The target was Bm5851, from Rhabditida.

Target sequence: MYRPLGARQKDISTRLMKPTCPDIRIKDVLHLVKNWNSAWEFNGDITVFDAGIAQYLLVDDRSHDVFFASLILGKPSLRCKLVNNEPKDVLDEEAENTFNLVGENETLEEERKEIDHLKTVLSRKGYRFIDV

Starting binder sequence: HLTPPEELSALAAEARAIYDRYARASPEDAAELKRRLGRLRDRLEEVAEEGGPDAERRYLEVLDELSPVARRAFHENLRRRRAAERQQQ

This is the structural model for those sequences.
């Protein structure tokens, strides 16, 4: 008896993936950048909701962390797991690229230079940050 | 007898029309409209792959044009569903 495969997986351009939470957990993103392992792409660490043409919505905190790490590392696409769970919210158009950096005030001094670099990379990609 | 870039533009126009309907659709209608969007996506990709450099360039433009349309349609549909749920309390 053949067991069906789990949730559908697809290589999705990062240009088509959209955050649904206004927070970037910057220490978690830094950890992923420093420890990036391509095997994560196969394990479906990124889950997205298929919202039609040109739109895949990130559905959980882990997927957001991996997404921002992938942008920093310059990954053009990610292997994503498609899920039926719609996100609770979506970002409105006015706030679509403006984010809170969660955990920045609690960073160690040796991490601060690395975090400043991450902010610079994301800023070049059009992301803006709210000061706390 | 459309060229590949012209066919991509026509498919994009159809997708916009579907997204306009999606914004106000019931859950049942939204599921059908989403299936139609899936078929359009498959056709867009096929035309882009077969149509050469001009088609590939137009395809990327179409994705950029459709991205904000898709976002607005989904946001509006979600907003309406949440409003309807609150009125049924």
């Amino acid at each position: 008896m053949y067991r069906p495969l789990g949730a559908r997986q697809k290589d999705i351009s990062t240009r088509l993936m959209k955050p649904t939470c206004p927070d970037i957990r910057i220490k978690d993103v830094l950890h992923l950048v420093k420890n990036w392992n391509s095997a994560w792409e196969f394990n479906g660490d990124i889950t997205v909701f298929d919202a039609g043409i040109a739109q895949y919505l990130l559905v959980d905190d882990r997927s957001h962390d991996v997404f921002f790490a992938s942008l920093i590392l310059g990954k053009p696409s990610l292997r994503c797991k498609l899920v039926n769970n719609e996100p609770k919210d979506v970002l409105d158009e006015e706030a679509e690229n403006t984010f809170n950096l969660v955990g920045e005030n609690e960073t160690l001094e040796e991490e601060r230079k690395e975090i400043d670099h991450l902010k610079t990379v994301l800023s070049r990609k059009g992301y803006r940050f709210i000061d706390v | 007898h459309l060229t590949p870039p012209e066919e991509l533009s026509a498919l994009a126009a159809e997708a916009r029309a579907i997204y306009d309907r999606y914004a106000r659709a019931s859950p049942e209608d939204a599921a059908e409209l989403k299936r139609r969007l899936g078929r359009l996506r498959d056709r867009l990709e096929e035309v882009a792959e077969e149509g050469g450099p001009d088609a590939e360039r137009r395809y990327l433009e179409v994705l950029d044009e459709l991205s904000p349309v898709a976002r607005r349609a989904f946001h509006e549909n979600l907003r309406r569903r949440r409003a309807a749920e609150r009125q049924q309390q």

All structures and binding outcomes here were computed, not measured.

## Candidate 1: L63W/L78W

L63W/L78W, both on the binder's third helix, scored below the starting design, which remained the baseline. L63 had rested against target L16, while L78 only grazed target D89 and V90. The variant could not be placed reliably on the target. Tryptophan may have been too bulky, though at which site was unclear.

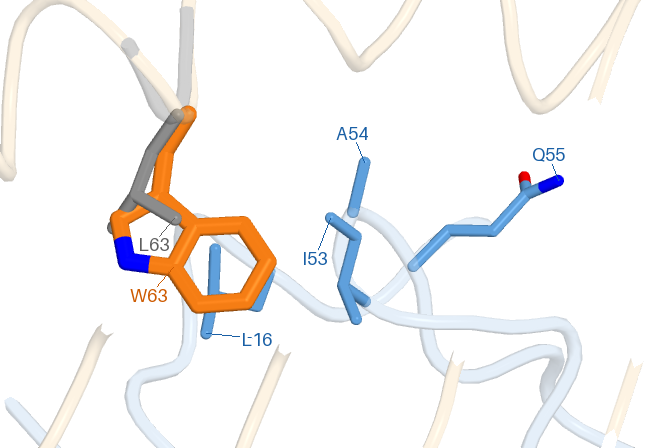
L63W near target L16, I53, A54 and Q55, with the old side chain in gray, the new one in orange and target residues in blue. Here and below, any dashes link polar atoms that lie close in one sampled model; the text counts only contacts that most of the models share.

## Candidate 2: K34E/L63Q

With K34E/L63Q, the modelled interface deteriorated sharply. K34, on helix 2, had hydrogen bonded to the backbone of target D50, and no dependable pose emerged after the edits. Glutamate near that aspartate could be repelled, and polar glutamine is probably a poorer partner than leucine for target L16.

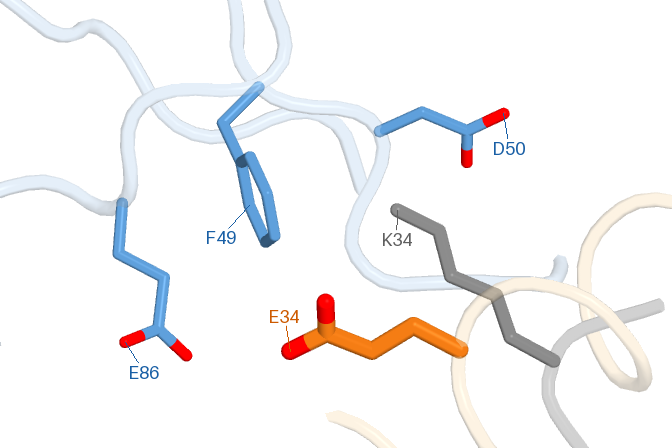
K34E beside target F49, D50 and E86.

## Candidate 3: A70H

A70H, on helix 3, scored far below the baseline. The alanine had sat against target Q55 and hydrogen bonded to it through its own backbone. Such a close approach probably left no room for an imidazole ring, although the variant's placement was too uncertain to show a clash.

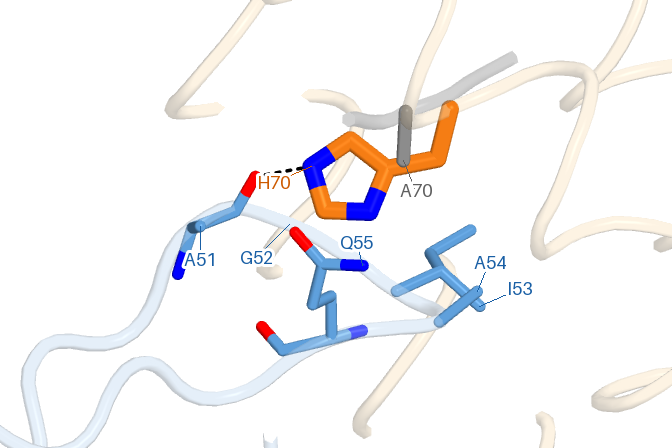
A70H and the target stretch from A51 to Q55.

## Candidate 4: Y19A/S67A

Y19A/S67A left the modelled interface about as good as before and was not kept. It removed the hydrogen bonds from Y19, on helix 1, to the backbone of target I53 and from S67, on helix 3, to target K18. Meanwhile, binder D42 paired with target K10, and binder A70 met target I53. Either the lost bonds mattered little or these contacts compensated.

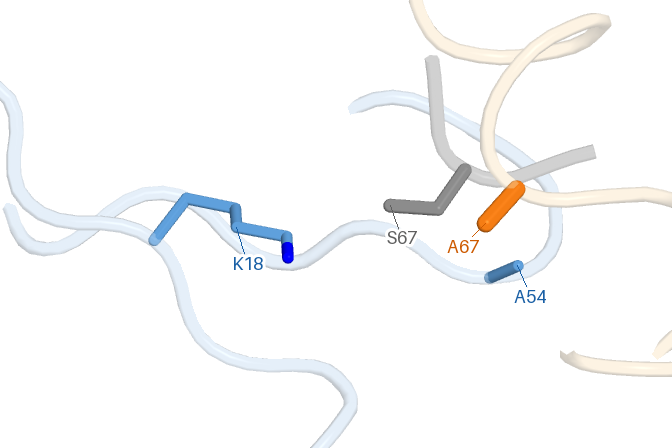
S67A with target K18 and A54.

## Candidate 5: R82P

The modelled interface deteriorated with R82P, late in helix 3. The arginine's salt bridge to target D89 disappeared, and proline found no lasting partner. Binder S67 and F74 also lost touch with target K18 and L57, respectively, although binder Y19 gained a hydrogen bond to the backbone of target A51. Besides removing a charge, proline may have distorted the helix.

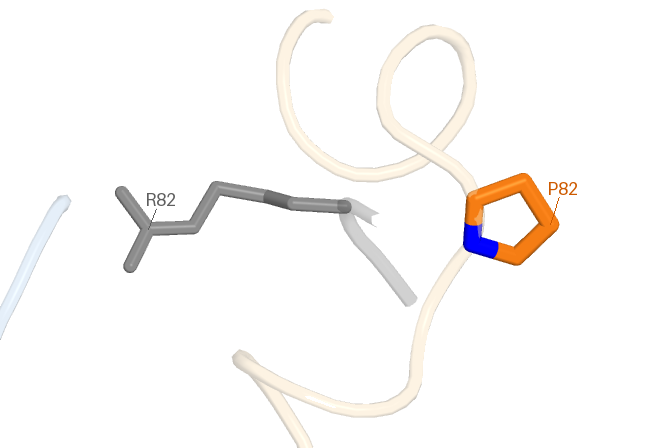
R82P, with the old binder superimposed on the new pose and no target residue near enough to draw.

## Candidate 6: L37K/L78A

L37K/L78A scored far below the baseline and yielded no trustworthy pose. L37, on helix 2, had leaned on target I53, a hydrophobic loop residue that probably makes a poor neighbour for a charged lysine. Shortening binder L78, at the edge of target D89 and V90, may also have contributed.

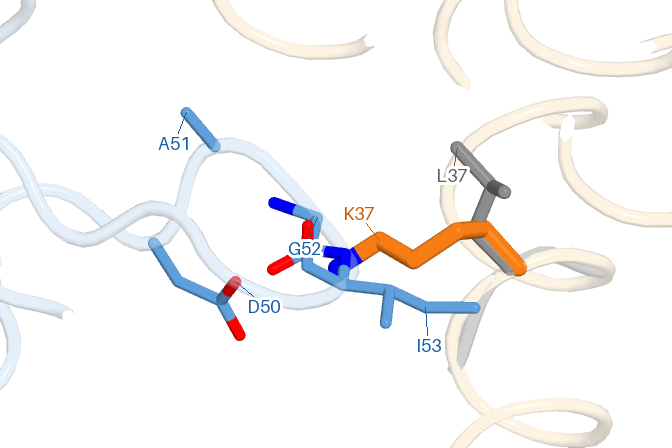
L37K laid onto the earlier pose, near target D50, A51, G52 and I53.

## Candidate 7: K34R

K34R scored roughly level with the baseline, which stayed in place. Arginine lay against target F49 instead of bonding to the backbone of target D50. Binder L37 picked up target G52, while binder S67 lost its bond to target K18. The lysine's particular hydrogen bond therefore seemed replaceable.

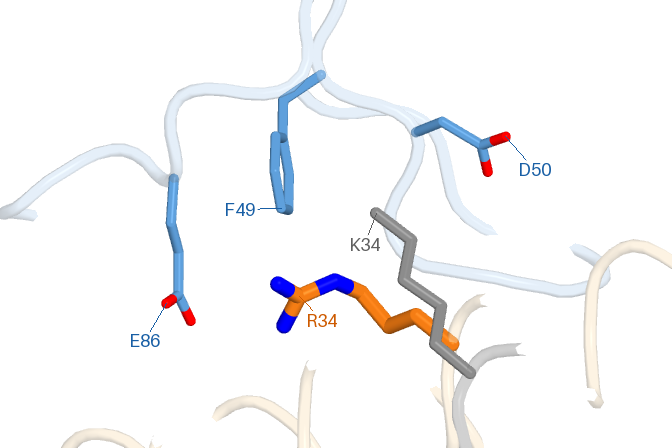
K34R alongside target F49, D50 and E86.

## Candidate 8: F74Y

F74Y, on helix 3, improved the modelled interface and became the baseline. Phenylalanine had nestled among target strand residues F49, A51 and L57 and loop residues E86 and V90. Tyrosine kept the packing with A51, L57 and E86 and added a hydrogen bond to E86. Its hydroxyl probably explained the gain, suiting a hydrophobic patch with a carboxylate at the rim.

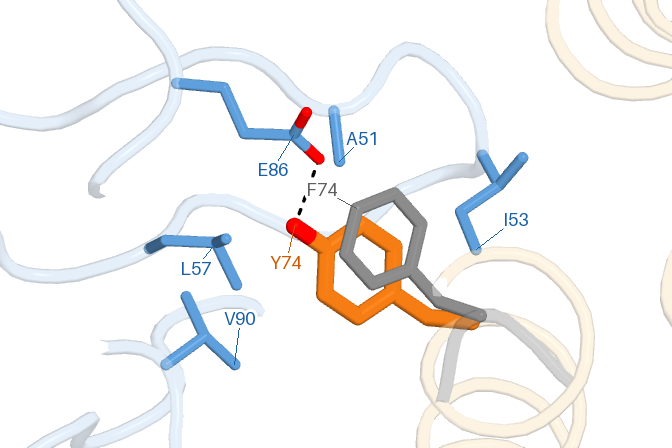
F74Y among target A51, I53, L57, E86 and V90, with the old binder laid onto the new pose.

## Candidate 9: Y74N/R81K

Y74N/R81K made the modelled interface deteriorate severely. Asparagine hydrogen bonded to target Q55 and the backbone of target A51, but gave up the ring's packing. Farther along helix 3, lysine failed to keep R81's salt bridge to target E86, and binder R82 lost a bond to the backbone of target K88. The new polar contacts apparently could not replace the ring and both links to E86.

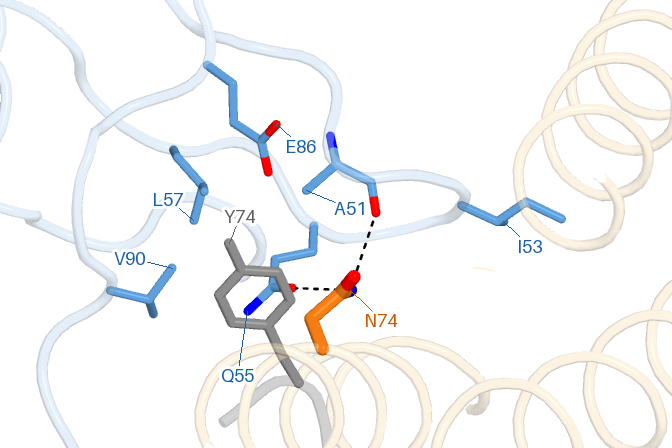
Y74N with target A51, Q55, L57, E86 and V90.

## Candidate 10: L63H/D64L

L63H/D64L, adjacent edits on helix 3, scored below the baseline. Histidine still touched target L16 and also reached target A54, while leucine merely lay against target R15, where D64 had formed a salt bridge. Losing that charge pair was a plausible cost, despite a new one between binder R71 and target E96, but neither edit was tested alone.

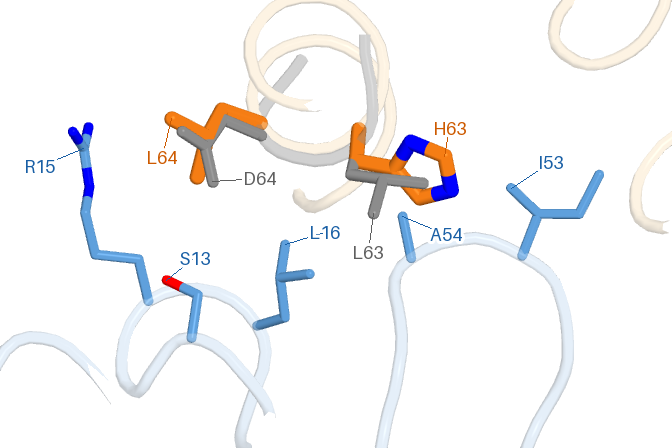
L63H/D64L near target R15, L16 and A54, with the old binder superimposed on the new pose.

## Candidate 11: Y19M/R72K

Y19M/R72K made no appreciable difference to the modelled interface and was not carried forward. Methionine preserved the packing against target I53 without the backbone hydrogen bond, again suggesting that this bond was dispensable. On helix 3, lysine only brushed target E93, as arginine had. Elsewhere, binder R71 bonded to the backbone of target L91, and binder H75 met target V90.

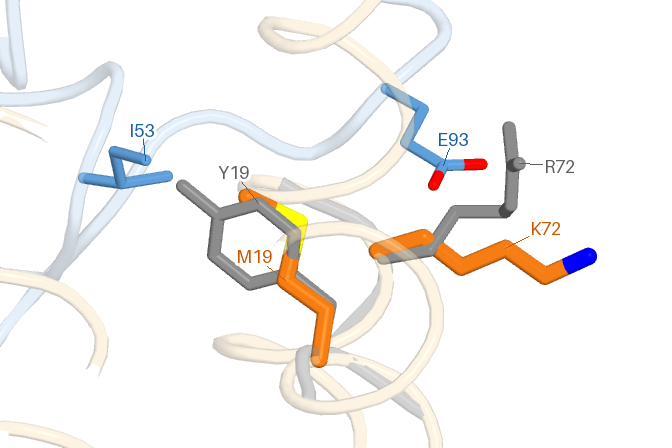
Y19M/R72K with target I53 and E93, the old binder laid onto the new pose.

## Candidate 12: R72K

R72K alone scored about the same as the baseline and was set aside. The faint contact with target E93 faded, and binder R71 formed a salt bridge with target E96. Position 72 appeared peripheral, accepting either basic residue.

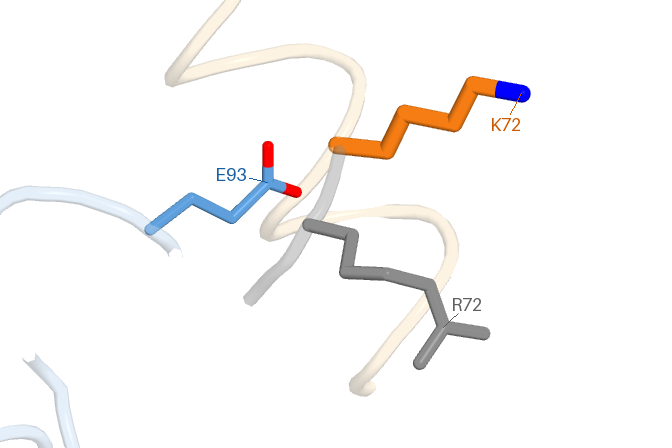
R72K and target E93.

## Candidate 13: R41K/R71G

R41K/R71G scored above the baseline, and both edits were carried forward. On helix 2, R41 had simply sat near the like charge of target K10. Lysine stayed near it too, but formed a salt bridge with target D50, packed against target I53 and hydrogen bonded to target Y56. Arginine had made those same contacts in the starting design, so they were not unique to lysine.

On helix 3, glycine gave up R71's hydrogen bond to target N97, while binder R72 paired with target E94 and binder H75 settled against target V90. The helices may have seated better, but the two edits' contributions could not be separated.

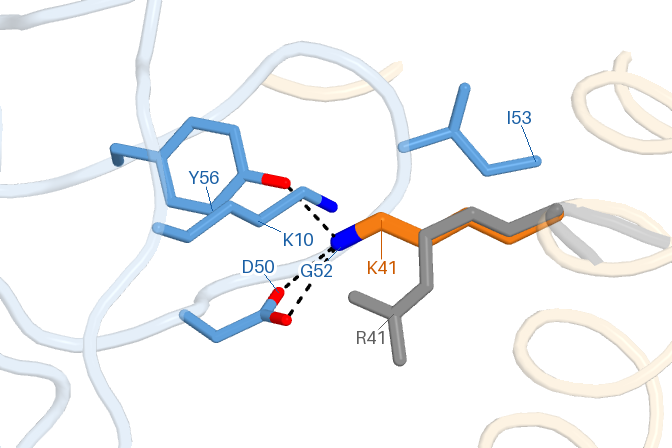
R41K among target K10, D50, I53 and Y56, with the old binder laid onto the new pose.

## Candidate 14: L40M/Y74W

With L40M/Y74W, the modelled interface deteriorated. Position 40, on helix 2, hardly reached target I53 with either side chain. Tryptophan covered the same target patch as tyrosine but lacked the hydrogen bond to target E86. That loss was the likelier cause, even though binder K41 gained a bond to the backbone of target G52, but a cost from methionine could not be excluded.

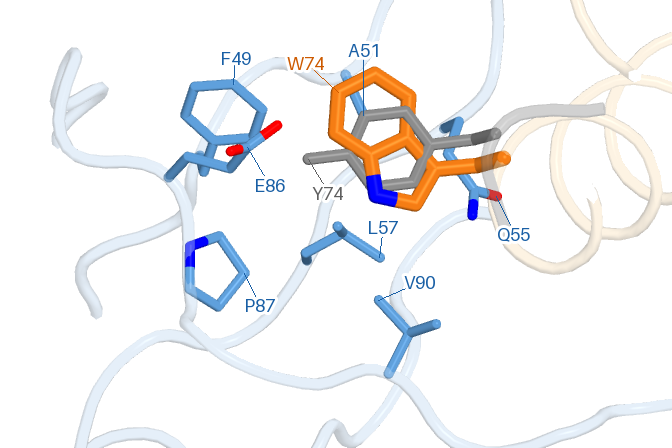
Y74W surrounded by target F49, A51, L57, E86 and V90.

## Candidate 15: H75L/R81I

H75L/R81I, both on helix 3, scored below the baseline. Leucine retained histidine's packing against target V90 and D92, whereas isoleucine lost the salt bridge to target E86 and made no stable contact. As with Y74N/R81K, this suggested that R81 mattered without isolating it.

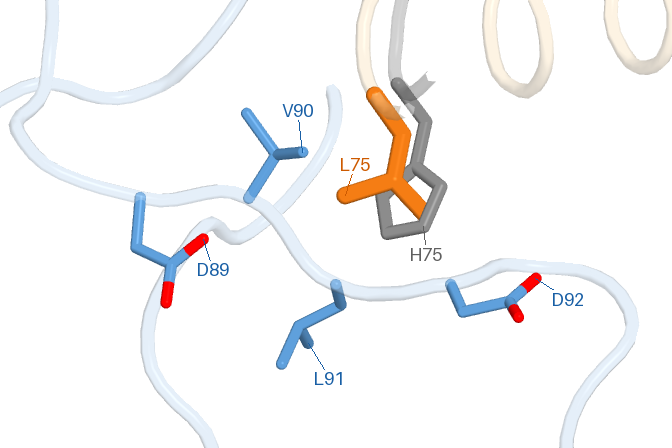
H75L beside target D89, V90, L91 and D92.

## Candidate 16: L60E/A70T

The modelled interface improved with L60E/A70T, and this helix 3 pair joined the baseline. L60 had scarcely touched target R15, whereas glutamate formed a salt bridge with it. Threonine kept the contact with target Q55, extended its packing to target G52 and I53, and hydrogen bonded to the I53 backbone. Binder S67 switched its hydrogen bond from target K18 to Q55.

A small side chain with a hydroxyl apparently fitted at position 70 where histidine had not. Either edit, or both, could have supplied the gain.

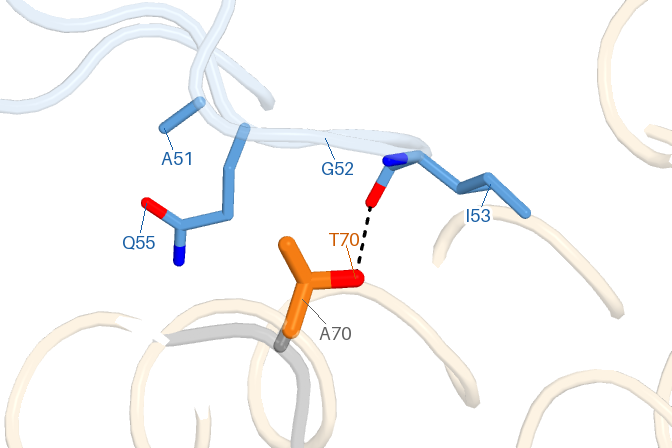
A70T against target A51, G52, I53 and Q55.

## Candidate 17: L37Y/Y74V

L37Y/Y74V scored below the baseline and was dropped. L37 by then only skimmed target I53, and its replacement bonded to the backbone of target A51 and lay against target G52. Valine at 74, however, retained only target A51, losing F49, L57 and E86. Removing that ring probably outweighed anything gained at position 37.

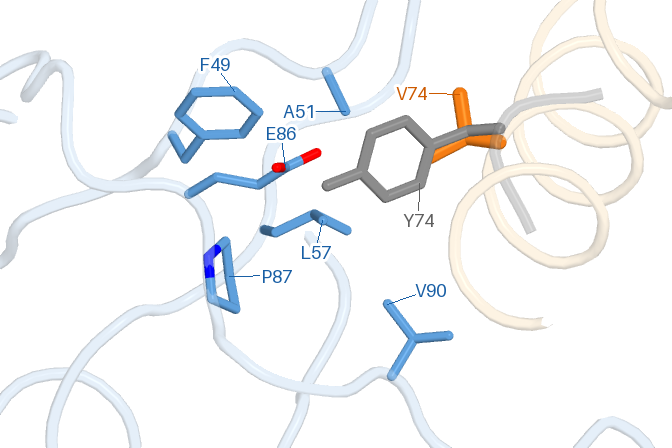
Y74V with target F49, A51, L57, E86 and V90.

## The final design and the target's preferences

Candidate 16 was the best design overall. It carried R41K/L60E/A70T/R71G/F74Y and scored far above the start, with a confidently predicted interface.

Final binder sequence: HLTPPEELSALAAEARAIYDRYARASPEDAAELKRRLGRLKDRLEEVAEEGGPDAERRYEEVLDELSPVTGRAYHENLRRRRAAERQQQ

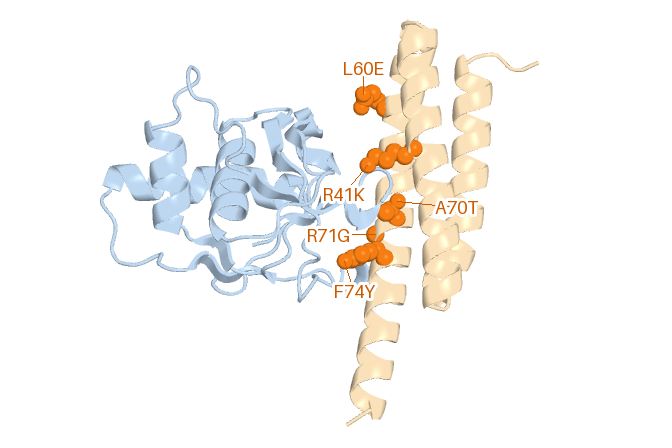
The final complex, with the target in pale blue, the binder in pale orange and side chains that differ from the start as orange spheres.

The predictions favored an interface carried mainly by binder helix 3. The clearest preference was for tyrosine at 74, with its ring on target F49, A51 and L57 and a hydrogen bond to target E86. Around the target's I53 loop, they favored a small residue at binder position 70, threonine in the best design, supported by leucines at 44, 63 and 66.

Complementary charges surrounded this packing: binder E60 and D64 with target R15, binder K41 with target D50, binder E45 with target K10, and binder R81 with target E86. Support for these came from paired edits or contacts alone. Binder positions 19, 34, 67 and 72 tolerated some change.

The predictions argued directly against histidine at 70 and proline at 82. Less directly, through paired edits, they disfavored a small side chain or tryptophan at 74, replacing L63, removing the salt bridges at 64 or 81, and placing a negative charge at 34 or a positive one at 37.